An arginine on a β-strand, offering both a positive charge and a long stem to pack against, marks this site on the preprotein translocase subunit SecB from Variovorax. The starting design is a 63-residue minibinder. Each effect below reflects how a predicted interface is rated, so structures and outcomes alike are computed, not measured.

Target sequence: MNAQILHLDRIEFSTIKIETNSGEFTRDDTFPQLTFDFDNVTVLTRSDLLFPPDQAEDPRAFILIYGIKVESDSAKKKEIQIPYDIEIEALGYFRYVGGDEFKGAERFRAVRFSGYQILYGAIREMVSNLTARGRNGLWHLPARNFGAVAKSRSDQDEENRQELLKTLSAPNTPAAKTIENKSPKRNRAKQAE

Starting design: MERVWKSPGEYLLNSPEVLEYFEAVKFESKYLKEKGLKYSSENEEEIKKAFEEYRKEKEKKKR

The arginine is target R46, initially met by binder W5, K6 and P8. The binder's first helix lies across target A61, I63, Y93 and R95. Each candidate makes replacements in the running best, which begins as the starting design.

## Candidate 1: W5R + Y39W

Binder loop residue W5 rests on target R46, G67, I68 and K69, while binder Y39, in another loop, hydrogen-bonds to target H7 and contacts V97. The pair is predicted to be neutral and is not kept. W39 retains the packing without the hydrogen bond, and R5 trades its packing for a like charge near target R46. Neither lost interaction appears essential.

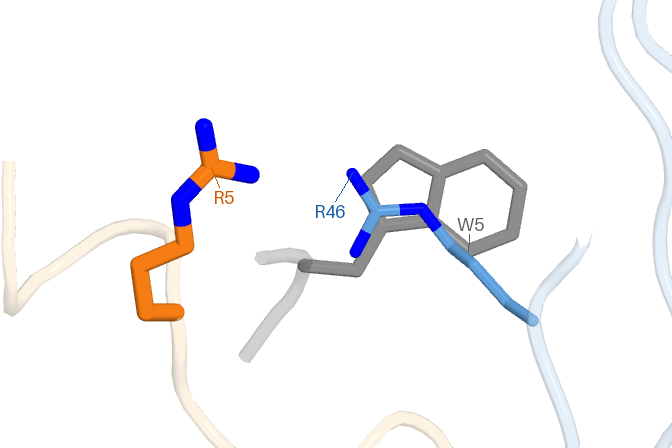
W5R beside target R46, with the old binder laid onto the new pose; in close-ups the old side chain is gray, the new one orange and target residues blue. Dashes in these pictures mark polar contacts in a single prediction; the text goes by what most predictions agree on, which may be fewer bonds.

## Candidate 2: K6I + Y21Q

Binder loop residue K6 hydrogen-bonds through its backbone to target R46. In the first helix, Y21 lies against target D9, I63 and Y93 and hydrogen-bonds to D9 and the backbone of F94 and R95. Predicted affinity decreases sharply, and no reliable pose emerges. Losing the tyrosine's ring and hydroxyl is the likelier cause, although the replacements are not tested separately.

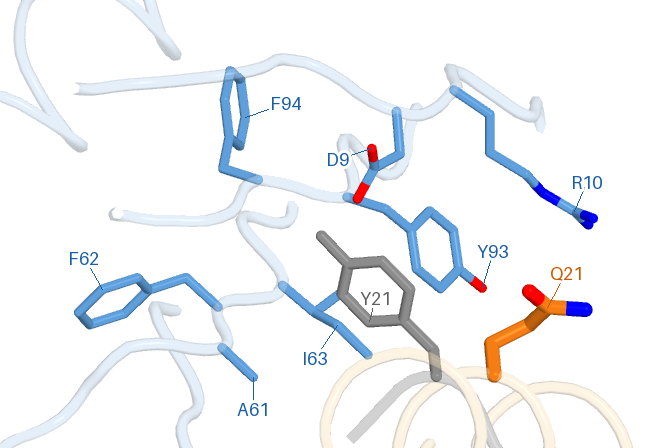
Y21Q among target residues including D9, I63, Y93 and F94.

## Candidate 3: V18S + S29D

Both positions lie in the binder's first helix, where V18 sits on target I63 and Y93, and S29 grazes target Q55 and R60. This candidate is expected to be a weaker binder. Its placement is uncertain, but a small polar serine would plausibly cover the hydrophobic patch less well than valine. The aspartate may also contribute.

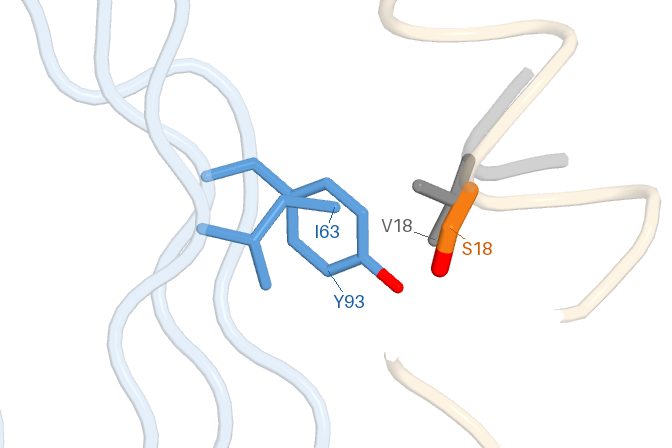
V18S with target I63 and Y93.

## Candidate 4: N14D + S29A

Binder loop residue N14 has no consistent partner, and helical S29 only brushes target Q55 and R60. Predicted affinity is essentially unchanged, so the starting design remains the running best. The pose shifts, with D14 still free and A29 just reaching target R60, which suggests that both positions are peripheral.

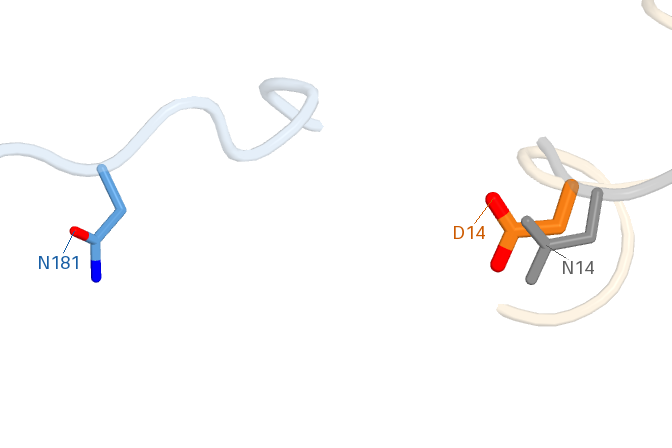
N14D with target N181.

## Candidate 5: L13A + N14Y + K33D

Binder loop residues L13 and N14 and helical K33 all lack steady contact with the target. Together the replacements are predicted to be neutral. In a shifted pose, Y14 skims target E180, binder S29 settles against target R60, and D33 forms a salt bridge with that arginine. D33 also approaches target D58, whose like charge may cancel the gain.

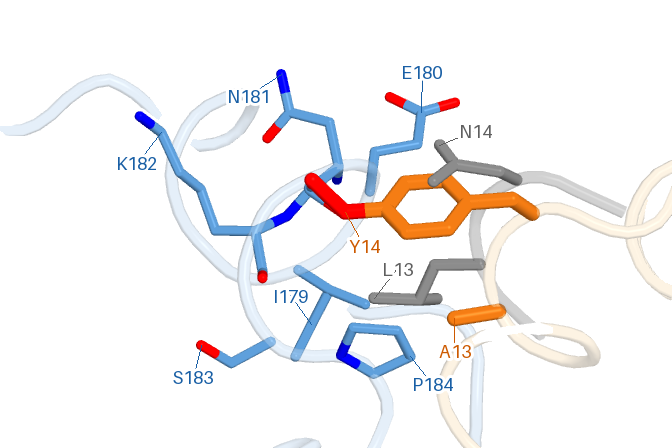
L13A + N14Y alongside the target stretch from I179 to P184.

## Candidate 6: W5Y + K26N

Binder W5 covers target R46 and G67 to K69, while helical K26 forms a salt bridge with target D54 and leans on Q55. The modelled interface neither improves nor deteriorates appreciably. Y5 lies along target L44, T45 and R46, pairing its backbone with T45, and binder S29 gains a hydrogen bond to target R60. N26 loses the salt bridge, so gains and losses may balance.

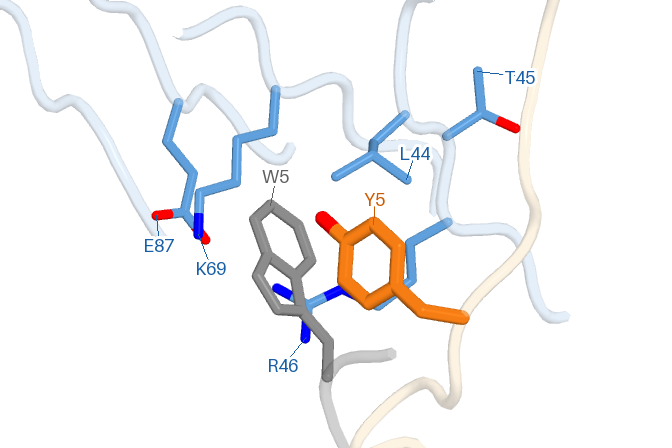
W5Y near target L44, T45, R46, K69 and E87, with the old binder laid onto the new pose.

## Candidate 7: W5E + E28L

Binder W5 again starts on target R46 and G67 to K69, and helical E28 lies against target R95 in a salt bridge. The combination is predicted to boost binding and becomes the running best.

As the pose shifts, E5 contacts target L44 and R46 and pairs its backbone with T45, while binder M1 does the same with target V43. Binder Y21 adds packing against target A61 and F94, though L28 hardly reaches R95. The gain may come from the binder's N-terminus lining up as a strand beside the target's, with glutamate suiting the basic surroundings, but neither replacement is isolated.

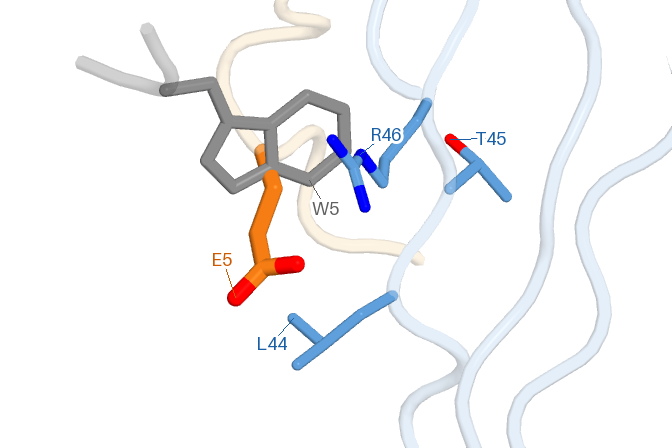
W5E beside target L44, T45 and R46, with the old binder laid onto the new pose.

## Candidate 8: E2W + F22Y

In the binder's N-terminal strand, E2 contacts target T45 and forms a salt bridge with R144. Helical F22 nestles among target L50, F51, P52, A61 and I63. The modelled interface deteriorates severely, leaving no trustworthy pose. Either the lost salt bridge or a hydroxyl entering a largely nonpolar pocket could be responsible.

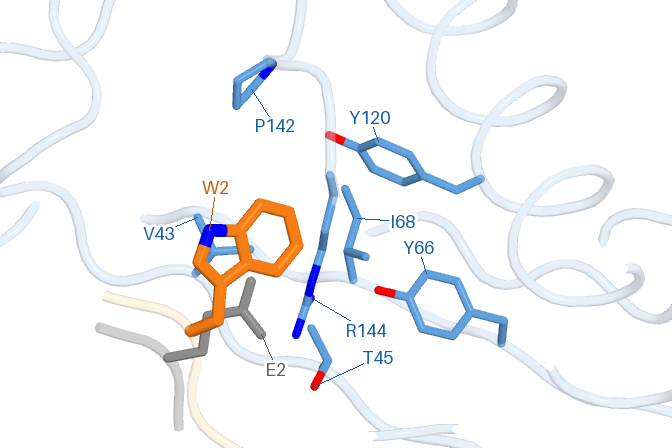
E2W among target residues including V43, T45, Y120 and R144.

## Candidate 9: E2W + E10Q + F22Y

The same replacements, at binder E2 beside target R144 and binder F22 in its pocket, are joined by one at loop residue E10, which grazes target D48. This candidate is expected to be a much weaker binder than the running best. Again it cannot be placed with confidence, so removing the charge at position 10 offers no evident rescue.

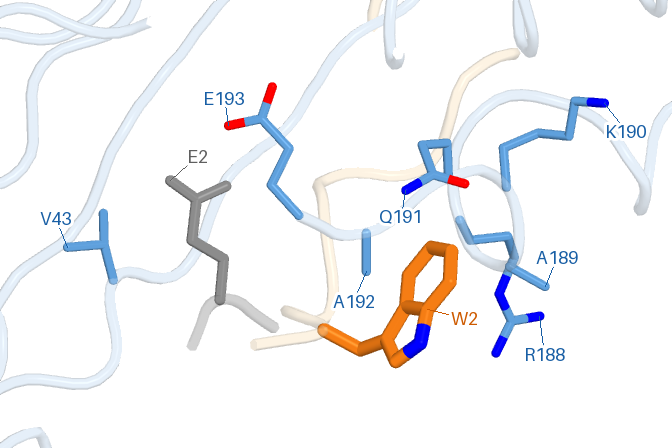
E2W with target V43 and R188 to E193, the variant laid onto the earlier design's pose.

## Candidate 10: E2W + E10Q

Binder E2, paired with target R144, and binder E10, at the edge of target D48, are replaced while F22 stays. Predicted affinity holds level, and the candidate is not adopted. W2 spreads over target V43, T45, Y120, P142 and R144, perhaps making up for the salt bridge, while Q10 remains marginal. Binder M1 gains backbone pairing with target V41, and binder E5 loses its packing on target R46. Since candidate 9 differs only by F22Y, that replacement accounts for the collapse in this background.

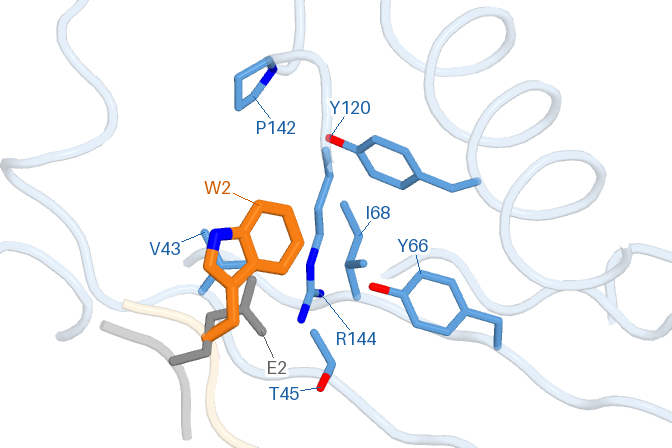
E2W with target V43, T45, Y66, I68, Y120, P142 and R144.

## Candidate 11: V4A + S7V

Binder strand residue V4 lightly touches target T45, R153 and E193, and loop residue S7 now only brushes target D48. The replacements are predicted to be neutral. A4 stays at the fringe, V7 has no steady partner, and binder L12 slips off target L50. These contacts apparently contribute little in this pose.

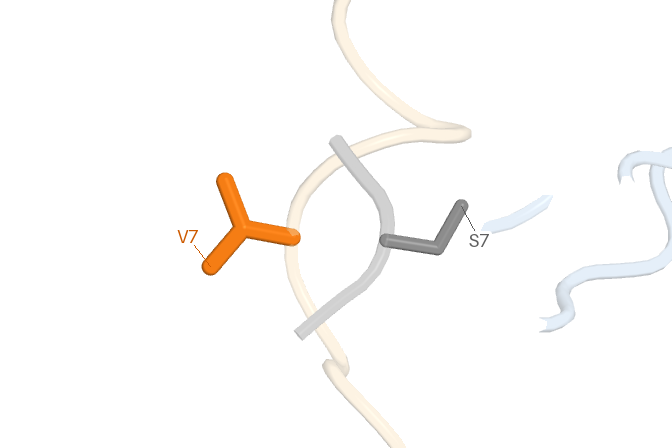
S7V, with the old binder laid onto the new pose and no target residue close enough to draw.

## Candidate 12: F22R + S40A

Binder F22 fills the pocket lined by target L50, F51, P52, A61 and I63, whereas loop residue S40 scarcely meets target V97 and G99. The pair is predicted to diminish binding greatly. No dependable pose is available, but the cost of burying a charged arginine among nonpolar groups makes F22R the more plausible cause.

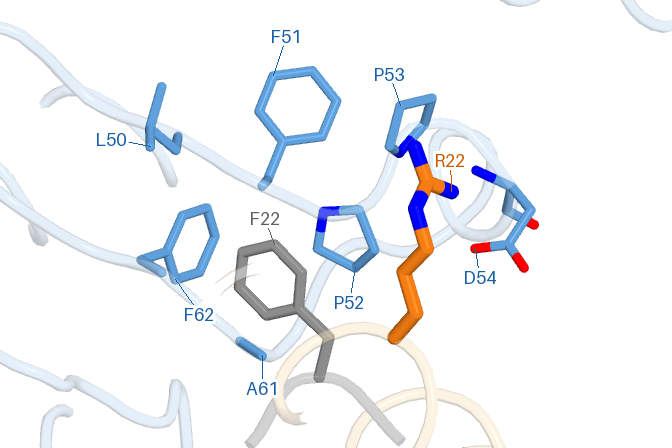
F22R near target L50 to D54, A61 and F62, the variant laid onto the earlier design's pose.

## Candidate 13: E2W + L12Y + L28E

Binder E2 meets target T45 and R144, loop residue L12 rests on target L50, I65 and L91, and helical L28 just reaches target R95. Predicted affinity increases, and all three replacements pass into the running best.

W2 covers target V43, T45, Y120 and R144. Y12 keeps contact with target I65 and L91 and adds hydrogen bonds to S14 and E89, while the restored E28 recovers its salt bridge with target R95. Binder M1, P8 and Y39 gain contacts with target V41, I65 and R95, respectively. Tyrosine seems well suited to a hydrophobic patch with a polar rim. Because E2W brings no net gain alongside E10Q, the other two replacements are tempting explanations, but their shares are unresolved.

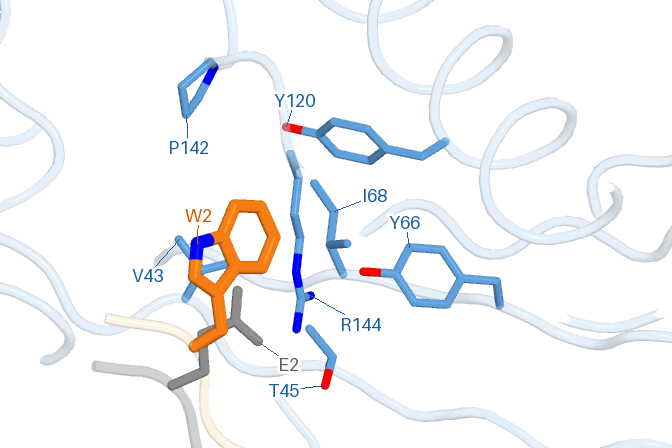
E2W amid target residues including V43, T45, Y120 and R144.

## Candidate 14: L13F + E28D + S40K

Binder L13 now lies on target L50, E28 pairs with target R95, and S40 skirts target V97 and G99. The set is predicted to be strongly deleterious, and the binder's position becomes uncertain. Phenylalanine may be too bulky, aspartate too short for the salt bridge, or lysine poorly accommodated; no contacts are available to decide among these.

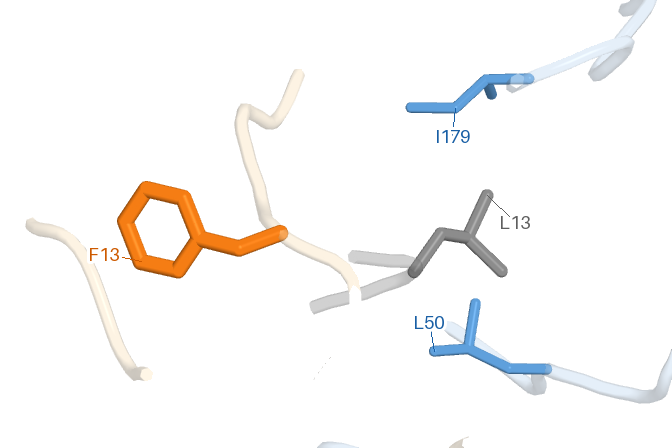
L13F with target L50 and I179, the variant laid onto the earlier design's pose.

## Candidate 15: G9K + E10R + Y21S

Binder loop residue G9 hydrogen-bonds through its backbone to target D48, and neighbouring E10 has no lasting contact. Binder Y21 holds its hydrogen bonds to target D9, F94 and R95, with its ring against A61, I63 and Y93. The modelled interface deteriorates drastically, with no credible pose. As in candidate 2, a large loss accompanies removal of Y21, consistent with an anchoring role, although replacing the flexible glycine could also disturb the loop.

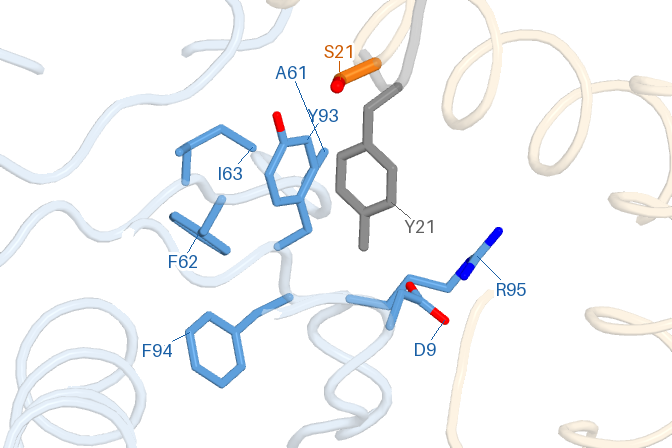
Y21S near target residues including D9, I63, Y93, F94 and R95, the variant laid onto the earlier design's pose.

## Candidate 16: L13K + K38R

In the binder's loops, L13 contacts target L50 and K38 contacts target D100. These replacements are predicted to diminish binding. K13 still reaches target L50, but R38 finds no steady partner. Binder Y39 loses its hold on target R60 and binder Y21 leaves target A61. These losses, or the new charge beside a leucine, seem to outweigh added packing of binder F22 and E28 on target F62 and R95.

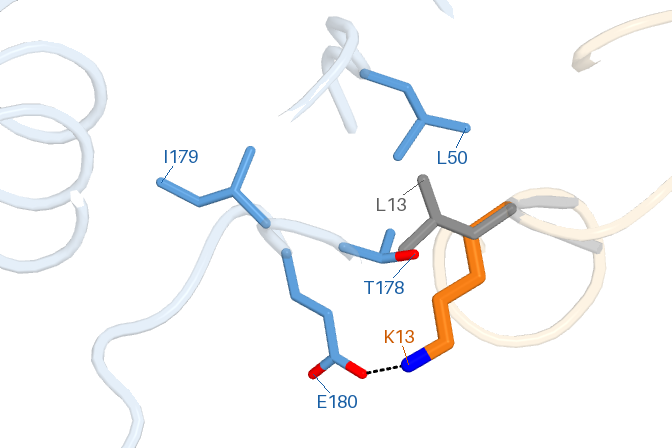
L13K with target L50, T178, I179 and E180.

## Candidate 17: P8V + F22Y

Binder loop residue P8 lies over target R46, S47, D48 and I65, and binder F22 occupies the pocket of target L50, F51, P52, A61 and I63. The pair is predicted to be beneficial and is carried forward.

V8 keeps contact with target R46 and I65 and makes a backbone hydrogen bond to D48, plausibly using the amide hydrogen that proline lacks. Y22 rests on target F51 and P52 and hydrogen-bonds to the F51 backbone. Binder S29 gains a hydrogen bond to target Q55, while binder V25 and K26 lose packing on target R95 and Q55. The contrast with candidates 8 and 9 suggests that F22Y depends on context: P8V, or the intervening L12Y + L28E, may let the helix sit where the hydroxyl finds a partner.

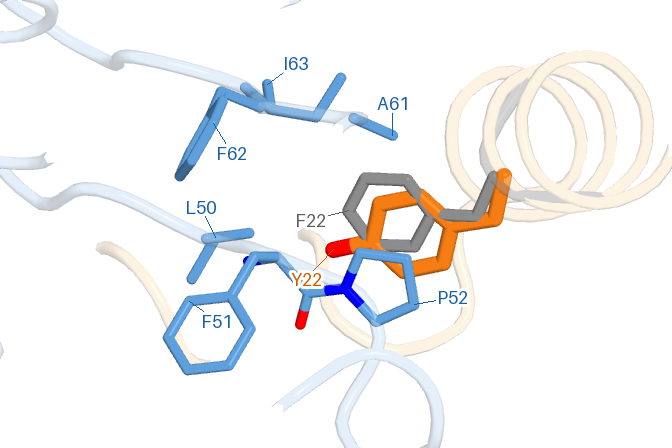
F22Y with target L50, F51, P52, A61, F62 and I63.

## The resulting design

Candidate 17 is the best overall, differing from the start by E2W + W5E + P8V + L12Y + F22Y. It is expected to be a much stronger binder than the starting design, and its interface is predicted with confidence.

Final design: MWRVEKSVGEYYLNSPEVLEYYEAVKFESKYLKEKGLKYSSENEEEIKKAFEEYRKEKEKKKR

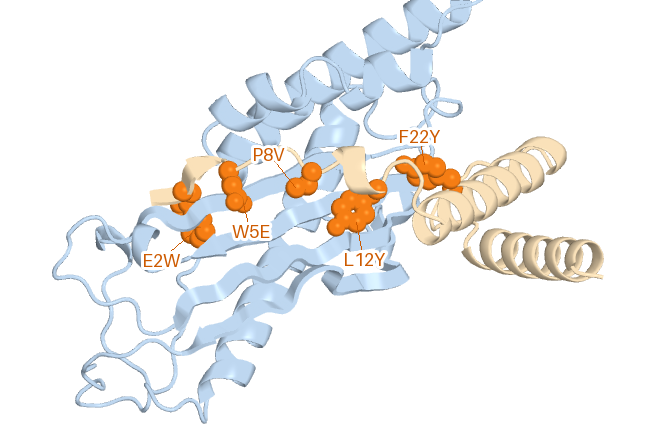
The whole final complex, with the target pale blue, the binder pale orange and side chains that differ from the start as orange spheres.

The predictions favor a binder whose N-terminal backbone pairs with target V41, V43 and T45. Glutamate at binder position 5 complements target R46 and K69, while position 2 accepts either glutamate or tryptophan beside target R144. In the following loop, the favored arrangement has V8 and G9 offering backbone hydrogen bonds to target D48, and Y12 spanning nonpolar target I65 and L91 and polar S14 and E89. These features are supported as combinations, not singly.

Along the binder's helix, the predictions favor hydrophobic V18 over target I63 and Y93, tyrosine at 21 for both packing and hydrogen bonds, and an aromatic ring at 22. Glutamate at 28 suits target R95 but is not indispensable, and binder K38, Y39 and S41 extend the interface over target V97 to D100. Replacements to avoid, mostly inferred from combinations, are smaller polar residues at binder positions 18 and 21, arginine at 22, and lysine at 13 together with arginine at 38. Tyrosine at 22 is favored only in a setting where its hydroxyl is predicted to find a partner.